Our target is a ParB/Sulfiredoxin domain-containing protein from unclassified Candidatus Bathyarchaeota: MCPDTSEGSDLTSSEVRVKLVDINELKGHERTDEVRLKALKDEIESDGILKKPIVVDEKTRVILDGHHRLEALRLLGCSKIPVNFVNYMSEKIGVKSMNKDLEITKPKVVEAALKGRPFPPKSTWHYITFSKIIRHISHIQRRVDIPLKDLKKRKPKPETQT

Our starting design is a minibinder of 69 residues: SSFEYAYKQIYKLLSGMVNGNPKFLKLFEEEYEKLKKEYTTTEDFENALMEAMFDLIDAYEEYVKKANQ

This is the structural model for those sequences.
């Protein structure tokens, strides 16, 4: 499970707040896998909730973990997504390449996202270091269980207004 | 199933990184059988599988290093 140690807290706890963010403000660095995306979309739709937030770099708004969740929500008509913001430049956050033909570094991840040239699916694996142990970056996340209806735009009320 | 789909994708990645070595692929299959009993969400299961994959890649690199001594 994700430890509640001070090391994990140092990476997220000073700013561990889940914030609802407009999906269109976020930049992906990796394309989604179509089969995985459909399965996840169906699971979320059946659940009626989004269980966990995604992980995003605070400064650049680049998605570090959660590309499929974001796209699944978009396909389900959502406009908002819950986010854990992190400082990607922290020495405790790292990235490994999952494709031996690709050199992956944090600057290259940010470049891919900001230039709109995302890597193929399953190119990157982001991690966090706890004392000497490496865990996938999702270990910083806690359940939020947000209903999908709360992630959609609301129609304006027929009564206006003051 | 989503667990089996994730397993097959990560198996293919591991196979490339360990040059198809059947010992390491069998160890991964054993880990898959263990992990699928421990997890209920696909994303947590996938993350645990990838952690296991990286452990096996490290072990394979040590195995190759010893074979070249």
């Amino acid at each position: 499970m994700c430890p509640d140690t001070s090391e994990g807290s140092d990476l997220t706890s000073s700013e561990v707040r889940v914030k609802l963010v407009d999906i269109n403000e976020l930049k992906g660095h990796e394309r989604t896998d179509e089969v995985r995306l459909k399965a996840l979309k169906d699971e979320i739709e059946s659940d009626g909730i989004l269980k966990k937030p995604i992980v995003v770099d605070e400064k650049t708004r680049v998605i570090l973990d959660g590309h499929h969740r974001l796209e699944a929500l978009r396909l389900l008509g959502c406009s908002k997504i819950p986010v854990n913001f992190v400082n990607y430049m922290s020495e405790k956050i790292g990235v490994k390449s999952m494709n031996k033909d690709l050199e992956i570094t944090k600057p290259k991840v940010v470049e891919a996202a900001l230039k709109g040239r995302p890597f193929p699916p399953k190119s990157t694996w982001h991690y966090i270091t706890f004392s000497k142990i490496i865990r996938h970056i999702s270990h910083i996340q806690r359940r939020v269980d947000i209903p999908l209806k709360d992630l959609k735009k609301r129609k304006p009320k027929p009564e206006t207004q003051t | 199933s989503s667990f089996e789909y994730a397993y097959k994708q990560i198996y293919k990645l591991l196979s490339g990184m360990v040059n198809g070595n059947p010992k390491f692929l069998k160890l991964f299959e054993e880990e898959y059988e263990k992990l699928k009993k421990e997890y209920t969400t696909t994303e947590d299961f996938e993350n645990a599988l990838m952690e296991a994959m990286f452990d096996l890649i490290d072990a394979y690199e040590e195995y190759v290093k010893k074979a070249n001594q």

The site has a helical side, with target V35, R36, A39 and R69, and a strand side, with K96, W125, R135 and H136. Target loops supply D33, K52, M98 and K122.

From the binder's first helix, Y5 and Q9 hydrogen-bond to target D33. Along its third helix, E43, D44 and E46 form salt bridges with target R69, K52 and R36 respectively, while M50, E51 and F54 gather around target W125. All structures here are generated by computer, and every binding outcome is predicted from them, not measured. We compare each variant with the reference, the best design so far.

## Variant 1: positions 16, 43, 50 and 53

We begin with G to Q at position 16, E to Q at position 43, M to S at position 50 and M to A at position 53. Predicted binding is about the same, so we keep the starting design. Binder Q43 loses the salt bridge to target R69, and S50 leaves target M98. In exchange, S50 hydrogen-bonds to target W125, and Q16 makes a backbone hydrogen bond with target K100. Gains and losses may simply cancel.

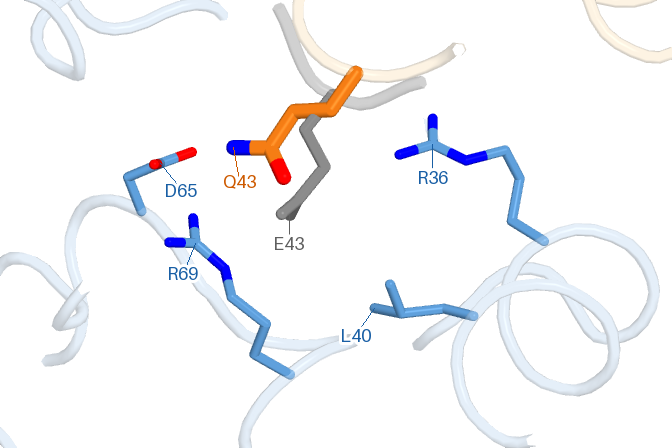
E to Q at position 43, with the old side chain gray, the new one orange and target R36, L40, D65 and R69 blue. Each close-up shows one of several predicted models, with close polar atoms joined by dashes; the text counts only contacts that most of the models share.

## Variant 2: position 51

Changing E to D at position 51 gives a better predicted binder, which becomes the reference. The shorter acid gives up target W125 but keeps its hydrogen bond to the H136 backbone, and now lies against R135 and hydrogen-bonds to H139. Nearby, binder D55 pairs with target R135, and binder M53 and F54 settle against target M98. Removing one methylene seems to let the third helix seat more closely.

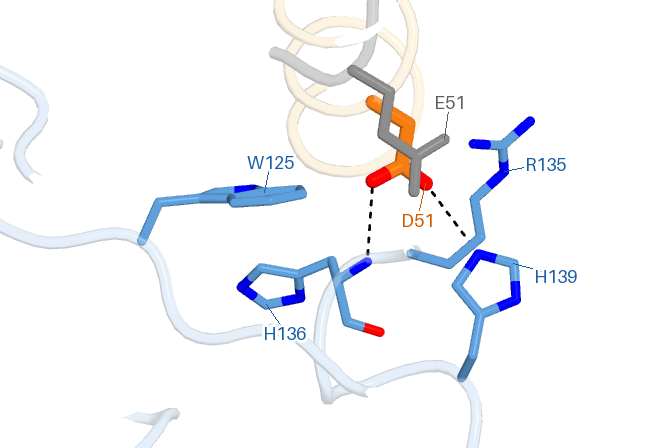
E to D at position 51, among target W125, R135, H136 and H139.

## Variant 3: positions 16, 44, 47 and 54

Next come G to D at position 16, D to P at position 44, N to R at position 47 and F to I at position 54. This is a far poorer predicted binder. Although R47 finds a salt bridge with target D65, P44 loses the one with target K52, and I54 no longer reaches target K96. Proline may also strain the helix, but we cannot single out a cause.

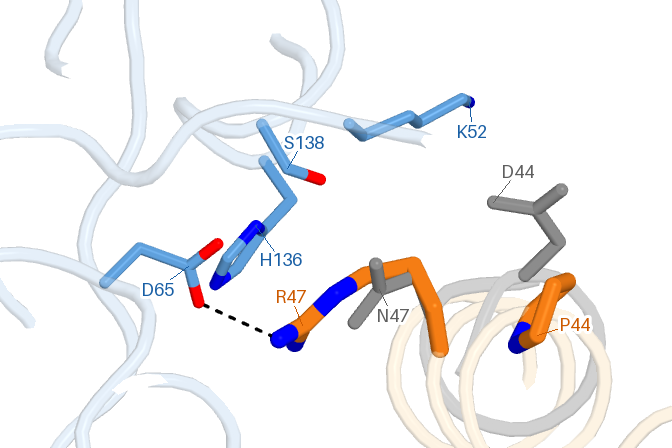
N to R at position 47 and D to P at position 44, with target K52, D65, H136 and S138.

## Variant 4: position 51

With D to S at position 51, we get a far poorer predicted binder. It has no reliable placement on the target, so we have no new contacts to read. Serine is small and polar but uncharged, which suggests that the carboxylate matters beside target R135, H136 and H139.

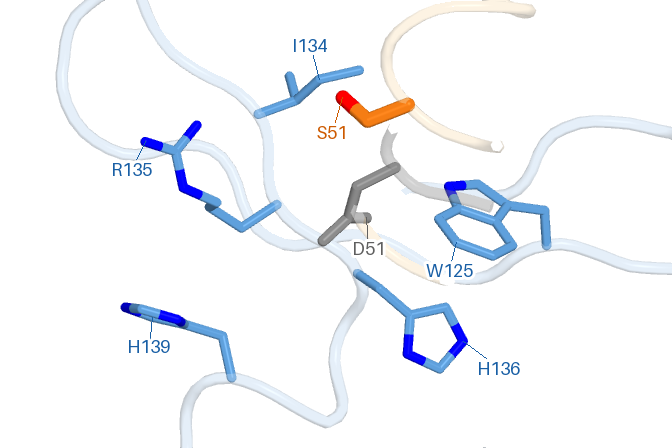
D to S at position 51, near target W125, R135, H136 and H139.

## Variant 5: positions 5, 41, 44 and 47

Now take Y to L at position 5, T to K at position 41, D to W at position 44 and N to Y at position 47. Together they make a much poorer predicted binder, whose position on the target is uncertain. Gone are the side chains that hydrogen-bond to target D33 and S138 and pair with K52, and a loop lysine replaces the threonine beside target K51. Lost bonds, bulk and repulsion could all contribute.

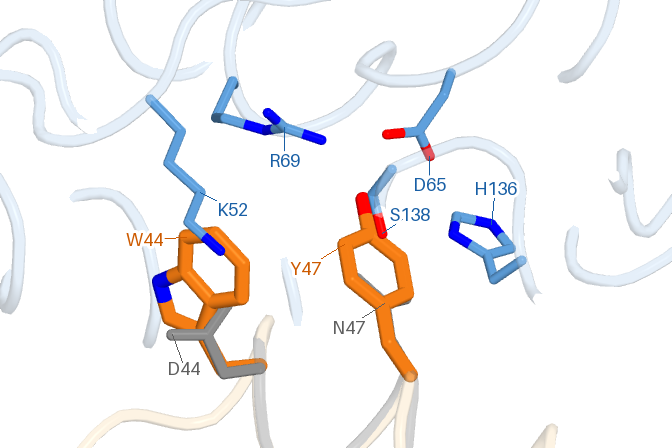
N to Y at position 47 and D to W at position 44, laid onto the reference pose beside target K52, D65, R69, H136 and S138.

## Variant 6: position 51

What about D to P at position 51? The variant is a far poorer predicted binder, with no dependable bound arrangement. Proline's side chain cannot make aspartate's hydrogen bonds to target H136 and H139, and in the middle of a helix it probably distorts the backbone too.

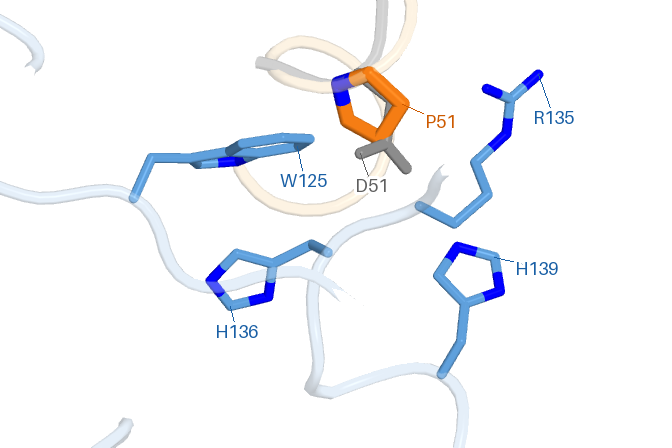
D to P at position 51, laid onto the reference pose with target W125, R135, H136 and H139.

## Variant 7: position 15

Changing S to Y at position 15 leaves predicted binding essentially unchanged, and serine stays. Neither residue makes lasting contact with the target from this spot on the first helix, so the ring apparently has nothing to work on.

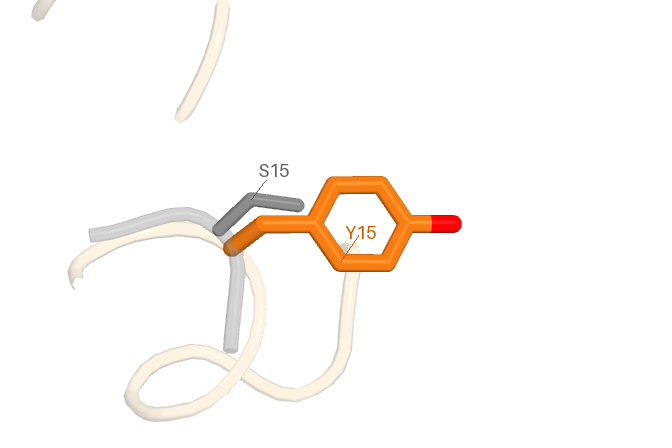
S to Y at position 15, with no target residue close enough to draw.

## Variant 8: position 44

D to Y at position 44 yields a poorer predicted binder. Tyrosine rests against target K52 and hydrogen-bonds to its backbone and to target R69, but the salt bridge is gone. Binder E43 also ends up near the like charge of target D65, and packing elsewhere loosens. The new contacts seem to repay only part of the cost.

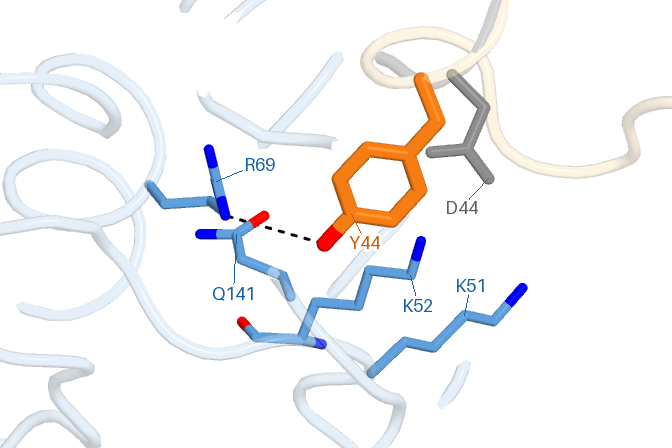
D to Y at position 44, with target K51, K52, R69 and Q141.

## Variant 9: position 46

When we change E to G at position 46, we have a far poorer predicted binder that cannot be placed with confidence. In the reference, glutamate lies along target R36 and pairs with its charge. Glycine can do neither, and its flexibility may also weaken the third helix.

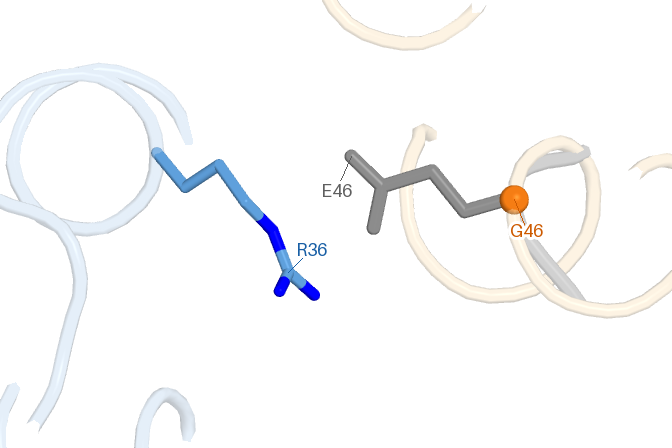
E to G at position 46, laid onto the reference pose beside target R36.

## Variant 10: position 53

M to L at position 53 makes a poorer predicted binder. Methionine sits against target M98, whereas leucine only grazes it. Binder Q9 also loses its packing with target K122, although binder D44 and N47 add contacts. The likely issue is reach: leucine is hydrophobic too, but shorter and branched.

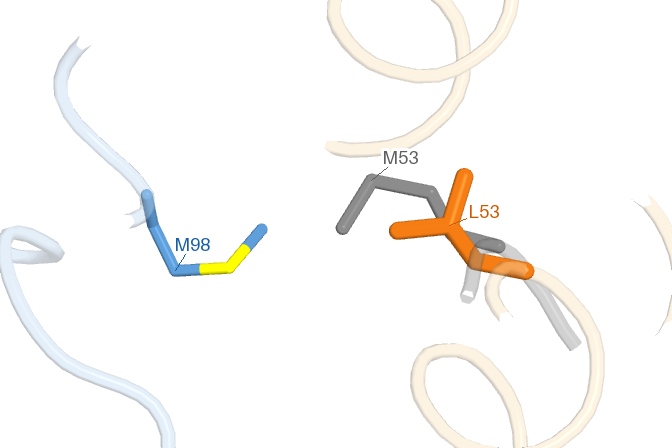
M to L at position 53, next to target M98.

## Variant 11: position 44

Consider D to N at position 44. The result is a far poorer predicted binder, without a trustworthy pose. Asparagine has nearly the shape of aspartate, so the missing charge opposite target K52 is the natural explanation. Tyrosine may suffer less here because it brings compensating contacts.

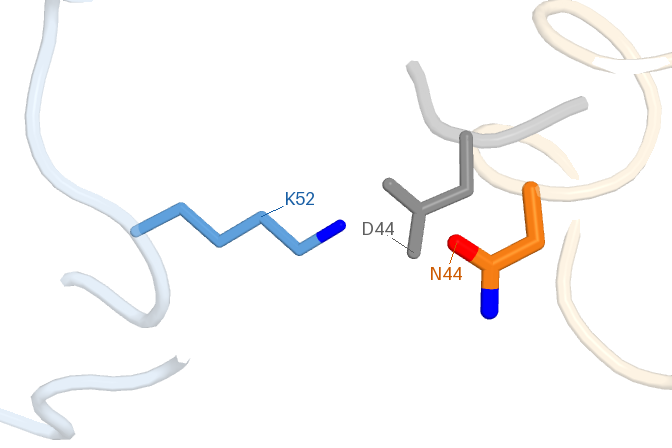
D to N at position 44, next to target K52.

## Variant 12: position 50

M to E at position 50 produces a far better predicted binder, and we carry it forward with D51. Glutamate preserves the packing against target M98 and W125 and adds a salt bridge to target K122. Its methylenes appear to do methionine's job while its tip satisfies a nearby positive charge, outweighing losses such as the contact between binder M53 and target M98.

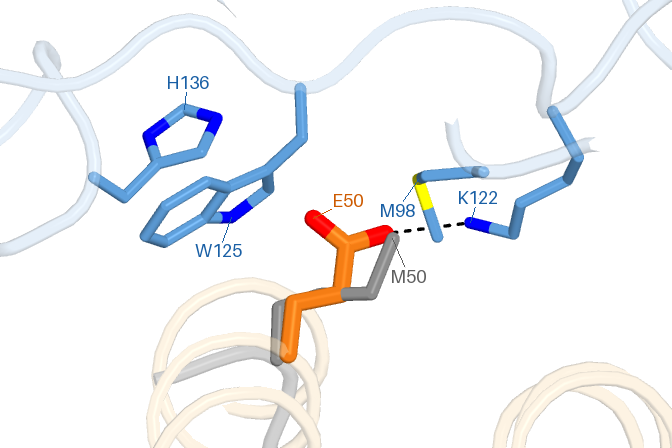
M to E at position 50, among target M98, K122, W125 and H136.

## Variant 13: positions 13, 41, 50 and 55

Here we combine L to F at position 13, T to I at position 41, E to K at position 50 and D to E at position 55. It is a much poorer predicted binder. K50 still lies against target M98 and W125, but cannot pair with K122. Binder F13 also drops the contact with target K122, and D51 loses its bond to target H139, while E55 retains target R135. The charge reversal is a plausible cause, though it is not tested alone.

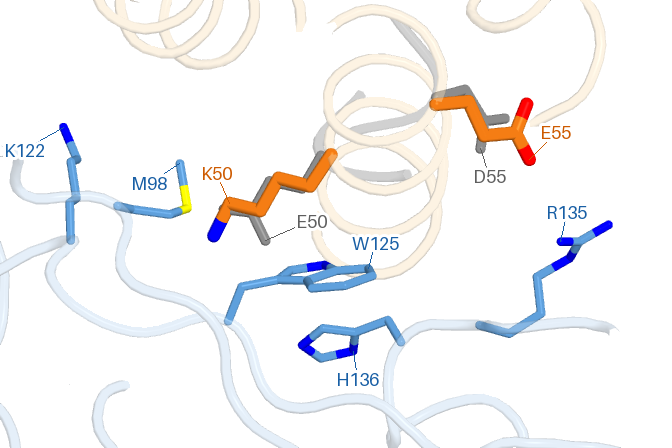
E to K at position 50 and D to E at position 55, with target M98, K122, W125, R135 and H136.

## Variant 14: position 16

G to W at position 16 gives a comparable predicted binder, so glycine remains. Tryptophan does reach target K100, where glycine has no lasting contact. Extra packing at this edge of the site seems to be worth little.

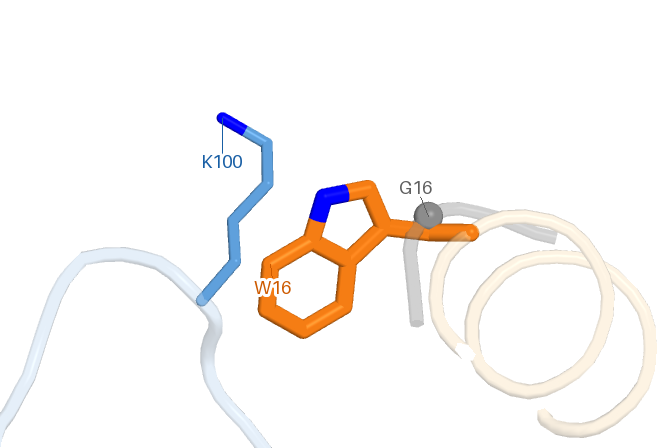
G to W at position 16, beside target K100.

## Variant 15: positions 13, 51, 54 and 55

This variant has L to Q at position 13, D to A at position 51, F to Y at position 54 and D to K at position 55. It is a far poorer predicted binder, and its pose is unresolved. The acids facing target R135 are gone, one replaced by a positive charge, and the side chains that meet target M98 become more polar. Losing D51 fits our earlier results, but the other changes may share the blame.

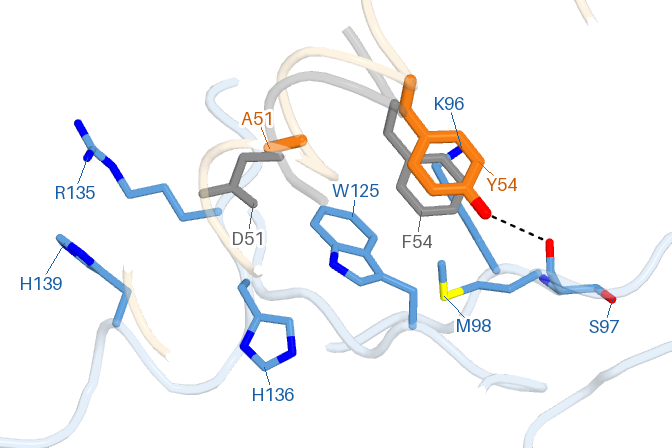
F to Y at position 54 and D to A at position 51, with target K96, M98, W125, R135, H136 and H139.

## Variant 16: position 2

With S to I at position 2, we have a better predicted binder and a new reference. Serine only brushes target A39, while isoleucine nestles against V35, R36 and A39. It probably helps by covering the nonpolar face of that target helix, next to binder Y5.

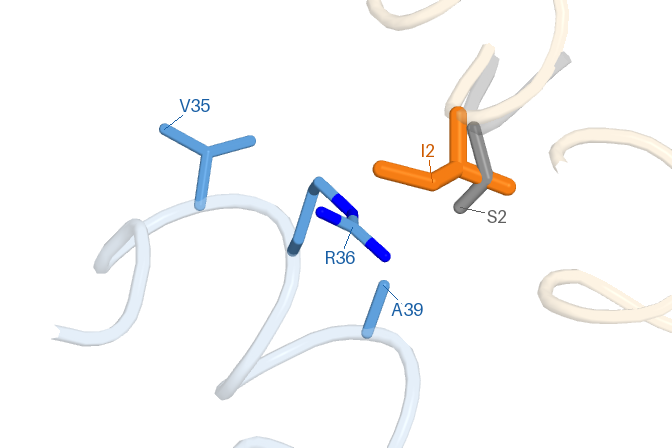
S to I at position 2, with target V35, R36 and A39.

## Variant 17: position 42

T to I at position 42 makes little difference to predicted binding, and the reference stands. Early in the third helix, isoleucine keeps the backbone hydrogen bond with target E43, but swaps threonine's side-chain bond to that residue for packing against target L40. It looks like an even trade.

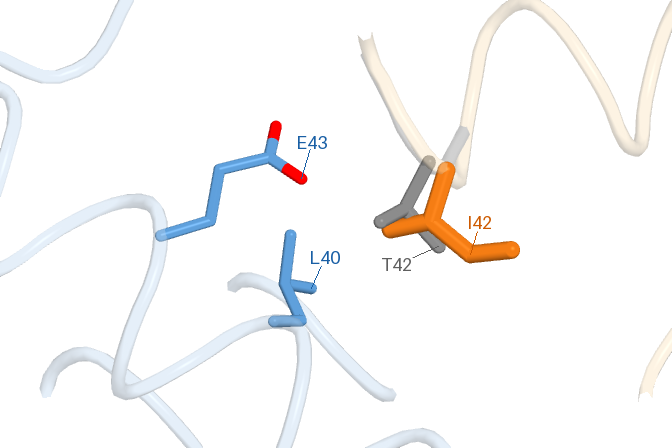
T to I at position 42, beside target L40 and E43.

## Variant 18: positions 6, 42, 46 and 50

Now we have A to I at position 6, T to I at position 42, E to D at position 46 and E to Q at position 50. The combination is a better predicted binder, and all four enter the reference. I6 reaches target R36, where alanine has no stable contact, and I42 lies against target A39 and E43. Q50 keeps target M98 and W125 but surrenders the salt bridge to K122, while binder D46 now pairs with both target R36 and K122. No single change can take the credit.

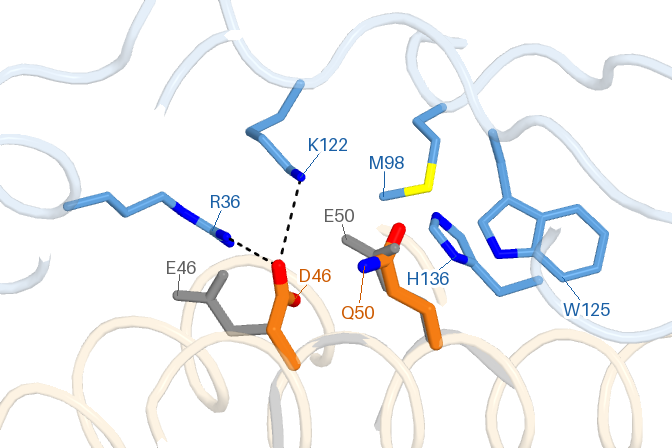
E to Q at position 50 and E to D at position 46, with target R36, M98, K122, W125 and H136.

## Variant 19: position 50

Q to E at position 50 gives a roughly equal predicted binder, so glutamine stays. The salt bridge to target K122 returns, with the same packing against target M98 and W125. Perhaps another acid adds little once binder D46 serves that lysine. This also suggests that glutamine is not the source of the previous gain.

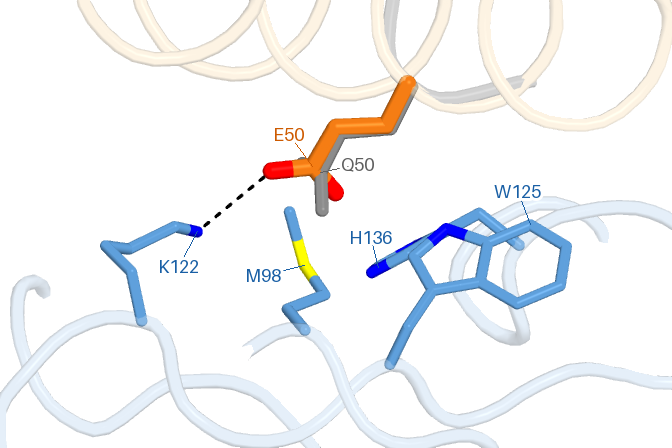
Q to E at position 50, among target M98, K122, W125 and H136.

## What this target wants

The best design overall is variant 18, a far better predicted binder than the start, with a confidently modelled interface: SIFEYIYKQIYKLLSGMVNGNPKFLKLFEEEYEKLKKEYTTIEDFDNALQDAMFDLIDAYEEYVKKANQ

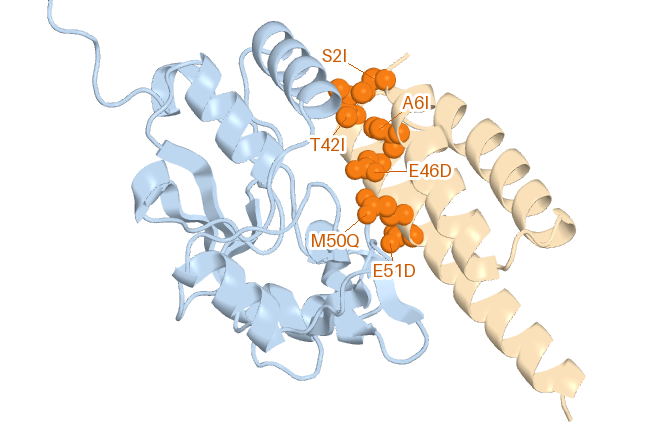
The final complex, with the target pale blue, the binder pale orange and side chains that differ from the start as orange spheres.

This design carries I2, I6, I42, D46, Q50 and D51 as its changes. Above all, the predictions favor well-placed acids on the third helix: D44 for target K52, an acid at position 46 for target R36, and D51 for target R135, H136 and H139, with binder D55 alongside. They also seem to favor an acidic partner for target K122, from either position 46 or 50.

Around target M98 and W125, the favored designs have glutamate or glutamine at position 50, methionine rather than leucine at 53, and phenylalanine at 54, though that ring is never changed alone. On the helical side, the predictions favor isoleucine at position 2, beside the retained Y5. Isoleucines at 6 and 42 fit, without proven individual benefit.

The predictions argue against removing the charge at positions 44 and 51, even with a similarly sized residue, and against glycine at 46 or proline at 51. Lysine at 50 or 55 also looks unfavorable, though only from combined changes. Bulk at positions 15 and 16 is tolerated, but brings no predicted gain.